A binder for this site on a putative enoyl-CoA hydratase 1 from Actinomycetes faces a mixed chemical surface. Strands and adjoining loops present basic and acidic side chains alongside small polar and nonpolar ones, and covering any polar group means compensating for the water it loses.

The target sequence is MPLTVHGIPEILALGGRDLGHSDWKEVTQELIDAYAHVSGDHQWIHTDVARAADGPYGRTIAHGYMVLSWGIPMFGELLQVTGVGRALNYGTNRVRYPAPVPVGNRVRLHASVGEVKEVAGGGVQMTRAFTFELEGSRKPACVAESLTHFYP

The starting design, a helical minibinder of 93 residues, is GISPDEAYDQFMDIRLDILYGDDGKADALMEQLKELVANATPEQKRAILRSKVSLKSQQNAQAGDNLPESVKRNYAEIRQIEDDIAAELAALQ

In silico complex, binder last:
Amino acid sequence: MPLTVHGIPEILALGGRDLGHSDWKEVTQELIDAYAHVSGDHQWIHTDVARAADGPYGRTIAHGYMVLSWGIPMFGELLQVTGVGRALNYGTNRVRYPAPVPVGNRVRLHASVGEVKEVAGGGVQMTRAFTFELEGSRKPACVAESLTHFYP
Amino acid sequence: GISPDEAYDQFMDIRLDILYGDDGKADALMEQLKELVANATPEQKRAILRSKVSLKSQQNAQAGDNLPESVKRNYAEIRQIEDDIAAELAALQ
């Protein structure tokens, strides 16, 4: 069950908290094709199964941005915030994609809360340290520092 | 001089390359990391210390994996650098 916090003061108290990891999610060709359709990124390494079989990874691979985007629902498995008027994805700092994610492999999010600070408008900015684990791999699929704003 | 945020970014770039890059380059990159820290101002060190949370998270994420001994040493050495920064900044208070 996710940790639940209520309102700005409890969000401010989260700094430094390790939230654990989400469930594993399998990367399927159906998901990759759907992301390619939505994003417009139809590169052959993602979508051309026959060509990718002869390519550098032996299979298609997920878009890095697709993996990063899964941080939103996966973080929801770890932390639920109540008692706020809205939550906004403000940005990301540094993002890296150390390992490709071949189709059929699983990823999960490990997250912790970094700095939490007040911002204008009575809100707070939460920094989130994301590590997207790749099952069976020493290197993660993605590491990112995410910035979220919460307002009353 | 570089800004505190630039110092943090440089620290994080080098750390990621040590942990996830070419193992043959890890020793040289570790020396670069130590040099960055040795030349850092207290304000730059405060910014760098933000990285402790992400290192702990990354190490915890891999706690069930069989990591090579060299990777375990790299985590331990980077953690020691970050702990030394924390101790130094605490002594300045």

Every structure and outcome here comes from computation, so the verdicts reflect predictions and not measured affinities. Each variant is made from, and compared with, the best design so far, called the parent.

Problem: Binder loop residues G64 and D65 make no lasting contact with the target. What do G64E and D65N do?

Solution: The variant is a better predicted binder and becomes the parent. E64 forms a salt bridge with target R108, and N65 hydrogen-bonds to the backbone of target S137. Nearby, binder L67 settles against target R138, although the first helix loses some contacts. Engaging an idle loop probably helps, but neither mutation can be credited alone.

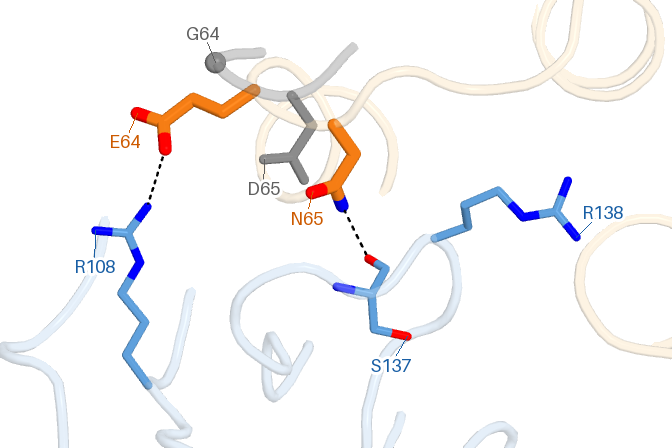
G64E and D65N are shown with target R108, S137 and R138, with old side chains gray, new ones orange and target residues blue. Dashes in these pictures mark polar contacts in a single prediction; the description keeps to bonds found in a majority of the models.

Problem: L16, in the binder's first helix, rests against target R96. How does L16D fare?

Solution: It gives a better predicted binder and is carried forward. D16 makes a salt bridge with target R94, as does binder D13, while binder D9 loses its own. A short acidic side chain plausibly suits this arginine-rich patch better than leucine.

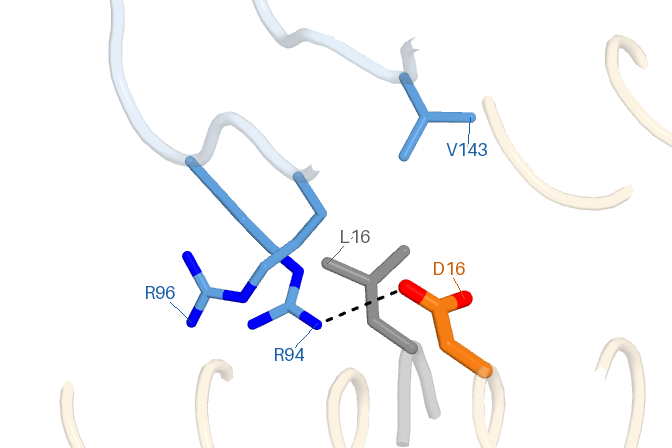
L16D is shown with target R94, R96 and V143.

Problem: Binder A61 lies against target H110, T131 and E133, and binder E64 pairs with target R108. What follows from A61I with E64D?

Solution: The result is a poorer predicted binder, so the parent stays. The binder shifts, and neither new residue keeps a stable target contact. Isoleucine may be too bulky for alanine's place, and aspartate may fall short of R108, but the effects cannot be separated.

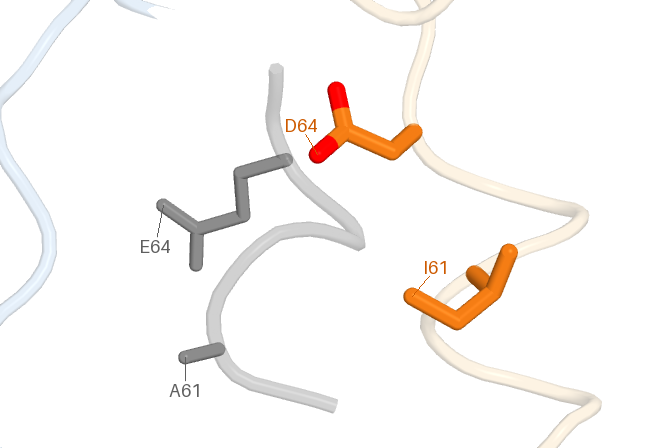
A61I and E64D are shown with the parent overlaid on the variant's pose.

Problem: Binder M12 touches target R94 and shares a backbone hydrogen bond with it. Binder I18 grazes target R138, whose backbone hydrogen-bonds to binder Q62. What happens with M12D, I18Q and Q62Y?

Solution: This variant is a far poorer predicted binder and is dropped. It cannot be placed reliably on the target, so there are no contacts to show which mutation is responsible.

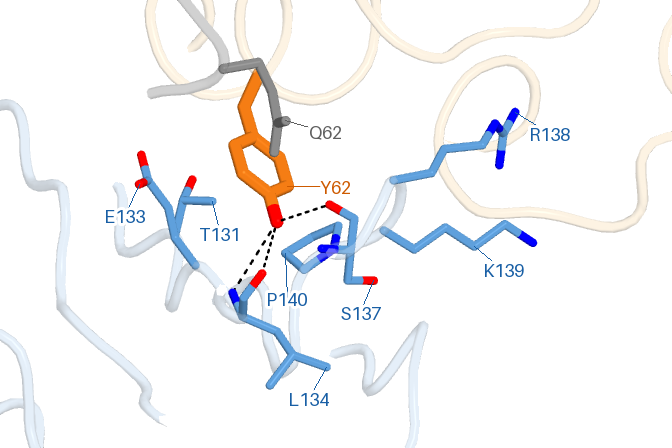
Q62Y is shown with target residues including E133, S137 and R138.

Problem: G21, in a binder loop, only brushes target R138. How does G21W compare?

Solution: Tryptophan makes a poorer predicted binder and is not kept. W21 leans on target K139, but hydrogen bonds disappear between binder Y20 and that lysine, and between binder N65 and target S137. The loop may need glycine's small size or backbone freedom.

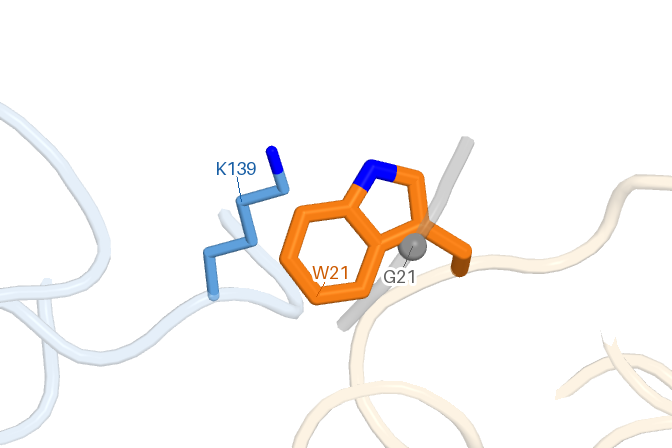
G21W is shown with target K139.

Problem: S57, in the binder's third helix, hydrogen-bonds to target S112. What is the effect of S57I?

Solution: A far poorer predicted binder results, and the parent stands. I57 touches target H110 and S112 but has no hydroxyl for the hydrogen bond. Binder V53 also loses target G114, and binder N60 loses target D18. A larger, wholly nonpolar side chain probably unsettles the helix here.

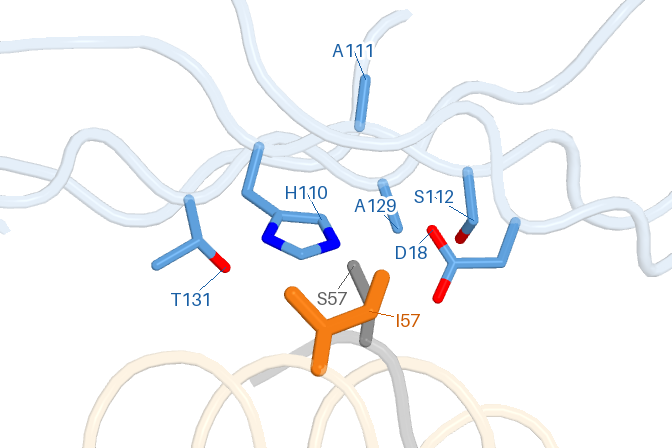
S57I is shown with target residues including H110, S112 and A129.

Problem: Binder D22 has no steady partner, while binder S57 and Q62 hydrogen-bond to target S112 and the target R138 backbone, respectively. What do D22W, S57Y and Q62L do together?

Solution: They make a far poorer predicted binder, and none is retained. No dependable bound arrangement emerges. Crowding at position 57 and the loss of a polar group at 62 are possible causes, though this variant isolates neither.

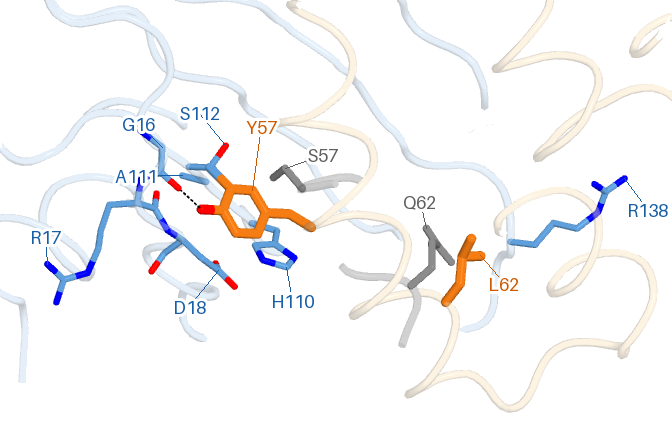
S57Y and Q62L are shown with target residues including H110, S112 and R138.

Problem: Binder N60 hydrogen-bonds to target D18. What does N60H change?

Solution: The variant is a poorer predicted binder, so asparagine stays. H60 keeps the bond to D18 and lies against target H110, while binder S57 switches its hydrogen bond from target S112 to H110. That diversion may cost more than the ring's packing provides.

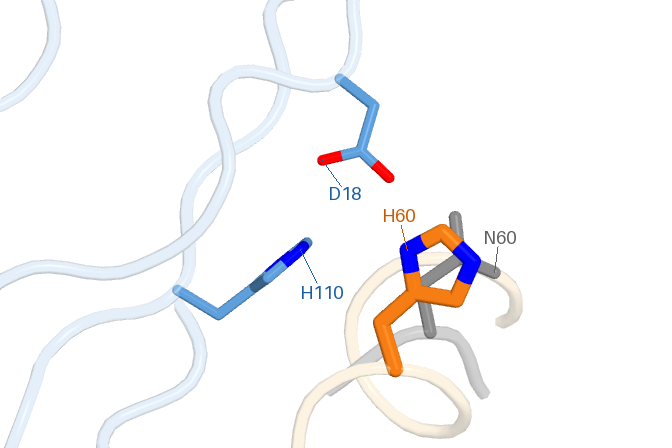
N60H is shown with target D18 and H110.

Problem: Binder V53 sits against target G114, while binder S57 and Q62 hydrogen-bond to target S112 and the target R138 backbone. How do V53I, S57T and Q62E fare?

Solution: Together they yield a far better predicted binder, the new parent. I53 spreads across target G16, S112, G114 and A129. T57 retains the S112 hydrogen bond and adds packing with target H110, A111 and A129, while E62 forms a salt bridge with R138. Slightly larger side chains seem to fill space over small target residues without sacrificing the hydroxyl, and the charge pair probably helps too. This variant alone cannot apportion the gain.

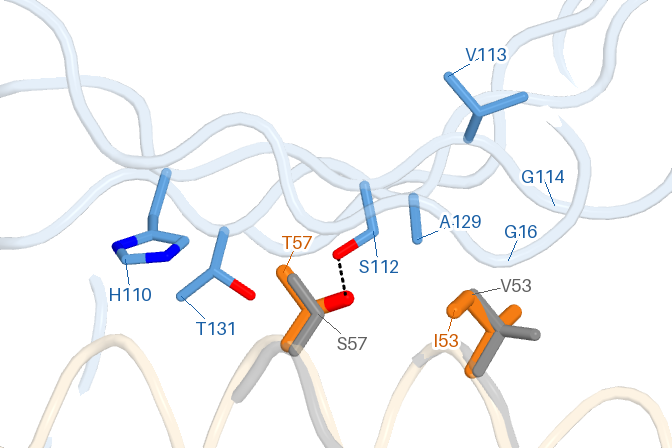
V53I and S57T are shown with target residues including G16, H110, S112, G114 and A129.

Problem: Binder Y8 rests on target R94, binder Y20 lies along target R138, K139 and P140, and binder E62 pairs with R138. What comes of Y8W, Y20M and E62Q?

Solution: The combination is a far poorer predicted binder and is discarded. Its placement is too uncertain to read contacts from. Removing the charge at 62 could contribute, as could reshaping either tyrosine contact.

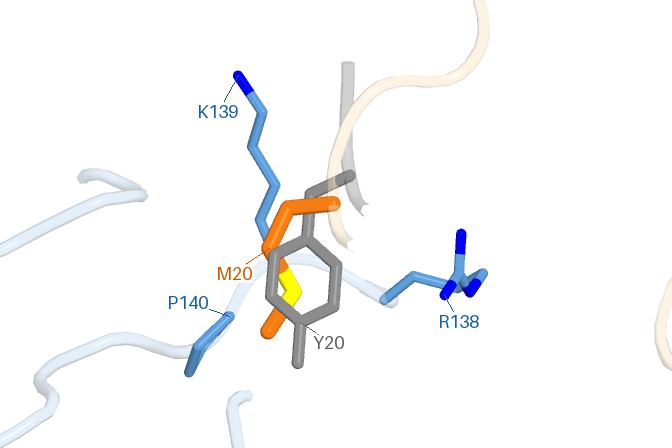
Y20M is shown with target R138, K139 and P140, with the variant overlaid on the parent's pose.

Problem: Binder Y8 touches target R94, and binder E64 now only skims target R108. Binder T57 bonds to target S112 amid H110, A111 and A129. What about Y8F, T57R and E64R?

Solution: The parent stays, because this is a far poorer predicted binder with no trustworthy pose. Arginine may be too large at 57 and may be repelled by target R108 at 64, but both explanations are conjecture.

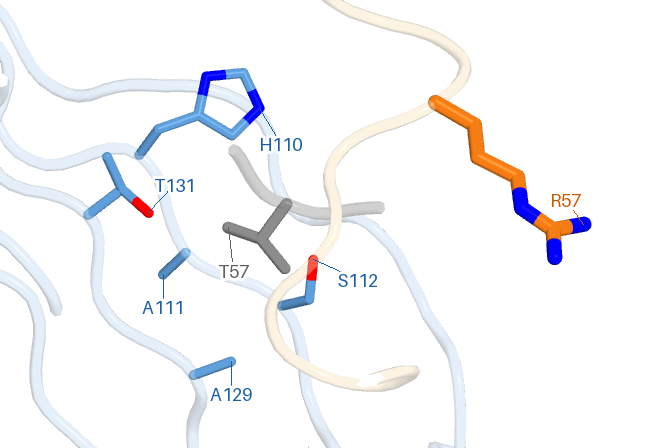
T57R is shown on the parent's pose with target residues including H110, S112 and A129.

Problem: Binder Y8, D9 and D13 all contact target R94, the aspartates through salt bridges, and D13 also pairs with target R96. What do Y8L, D9K and D13A do?

Solution: They produce a far poorer predicted binder, which is set aside. The model finds no convincing fit. Removing acids and adding a lysine opposite arginines probably spoils the charge match, although Y8L may matter too.

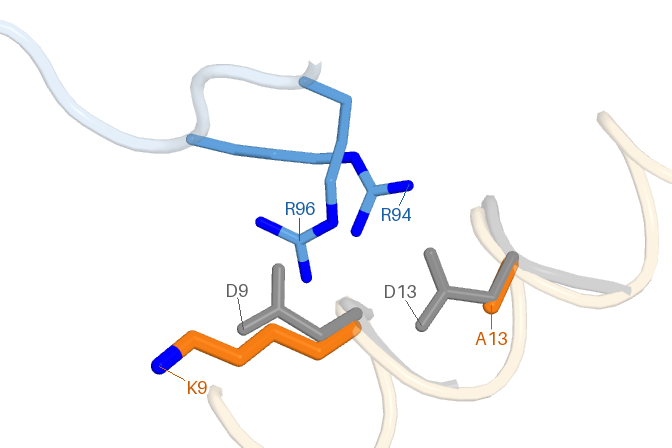
D9K and D13A are shown on the parent's pose with target R94 and R96.

Problem: Binder E62 has a salt bridge with target R138. What does E62Q do alone?

Solution: It makes a far poorer predicted binder, so glutamate remains. Q62 hydrogen-bonds to the R138 backbone instead, and binder Y20 and V71 no longer lie against that arginine. Since glutamine and glutamate are similar in size, the charge is probably what matters, perhaps by holding R138 in place for its neighbours.

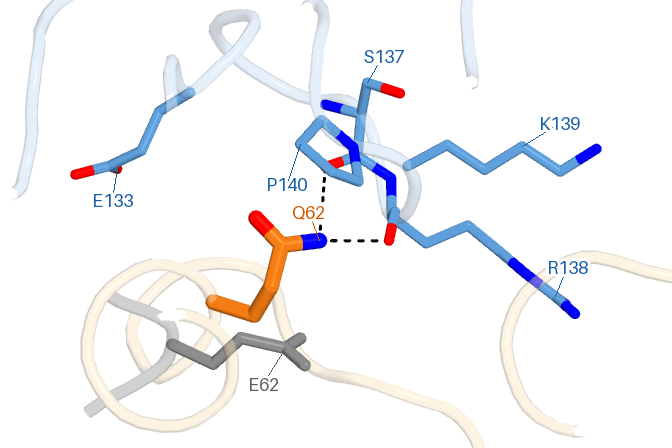
E62Q is shown with target residues including S137, R138 and K139.

Problem: In the current parent, binder D16 makes only glancing contact with target R94. How does D16E compare?

Solution: The longer acid gives a poorer predicted binder and is not adopted. E16 likewise scarcely reaches R94, so the contacts do not explain the difference.

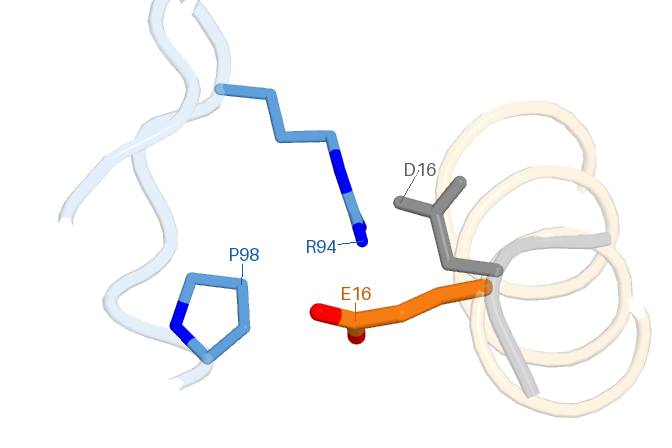
D16E is shown with target R94 and P98.

Problem: Binder Y8 rests on target R94, and binder L19 shares a backbone hydrogen bond with target R138. Binder I53 covers target G16, S112, G114 and A129. What results from Y8Q, L19Y and I53L?

Solution: This variant is a far poorer predicted binder, and the parent is retained. With its position on the target unresolved, the loss cannot be traced to a particular mutation.

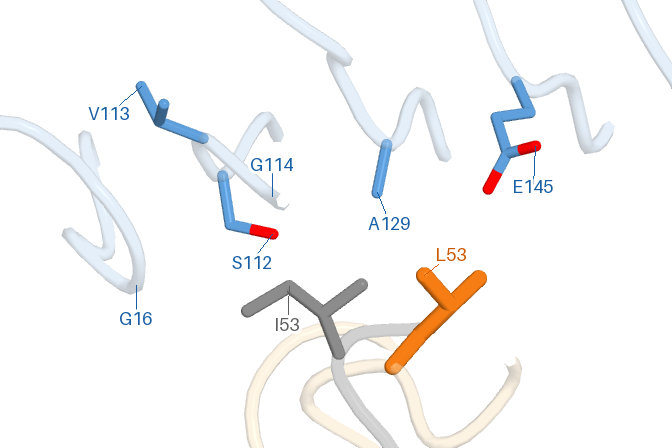
I53L is shown with target residues including G16, S112, G114 and A129.

The best design overall carries L16D, V53I, S57T, Q62E, G64E and D65N. It is a far better predicted binder than the starting design, and its interface is modelled with confidence.

Its sequence is GISPDEAYDQFMDIRDDILYGDDGKADALMEQLKELVANATPEQKRAILRSKISLKTQQNAEAENNLPESVKRNYAEIRQIEDDIAAELAALQ

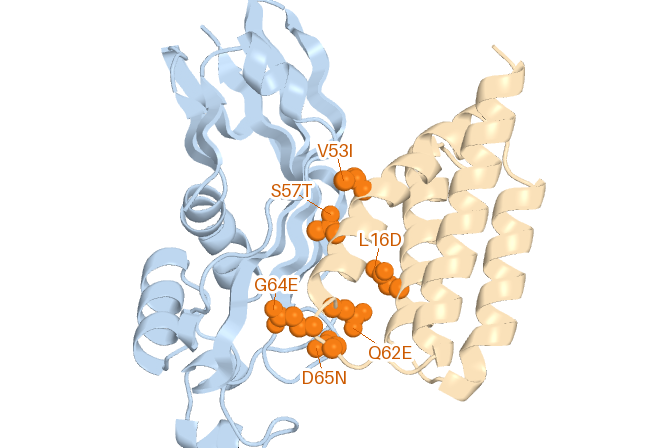
The whole final complex is shown with the target pale blue, the binder pale orange and side chains that differ from the start as orange spheres.

The predictions favor acids facing this target's arginines: binder E62 opposite target R138, the clearest case, and binder D9 and D13 at the target's R94 and R96 patch. Packing surrounds these pairs, with binder Y20, L67 and V71 against R138 and binder Y8 and M12 against R94. Aspartate is preferred at binder position 16, and E64 with N65 helps as a pair, although none of these is a main contact in the final interface.

Along the target's strands, the predictions favor compact binder side chains: isoleucine at 53, threonine at 57 with its hydroxyl bonded to target S112, asparagine at 60 and probably alanine at 61. Single mutations argue against neutralizing 62, putting isoleucine at 57 or histidine at 60, lengthening the acid at 16, or replacing G21 with tryptophan. Less directly, the combined mutations warn against bulk at 57 and 61 and against positive charge opposite the target's arginines.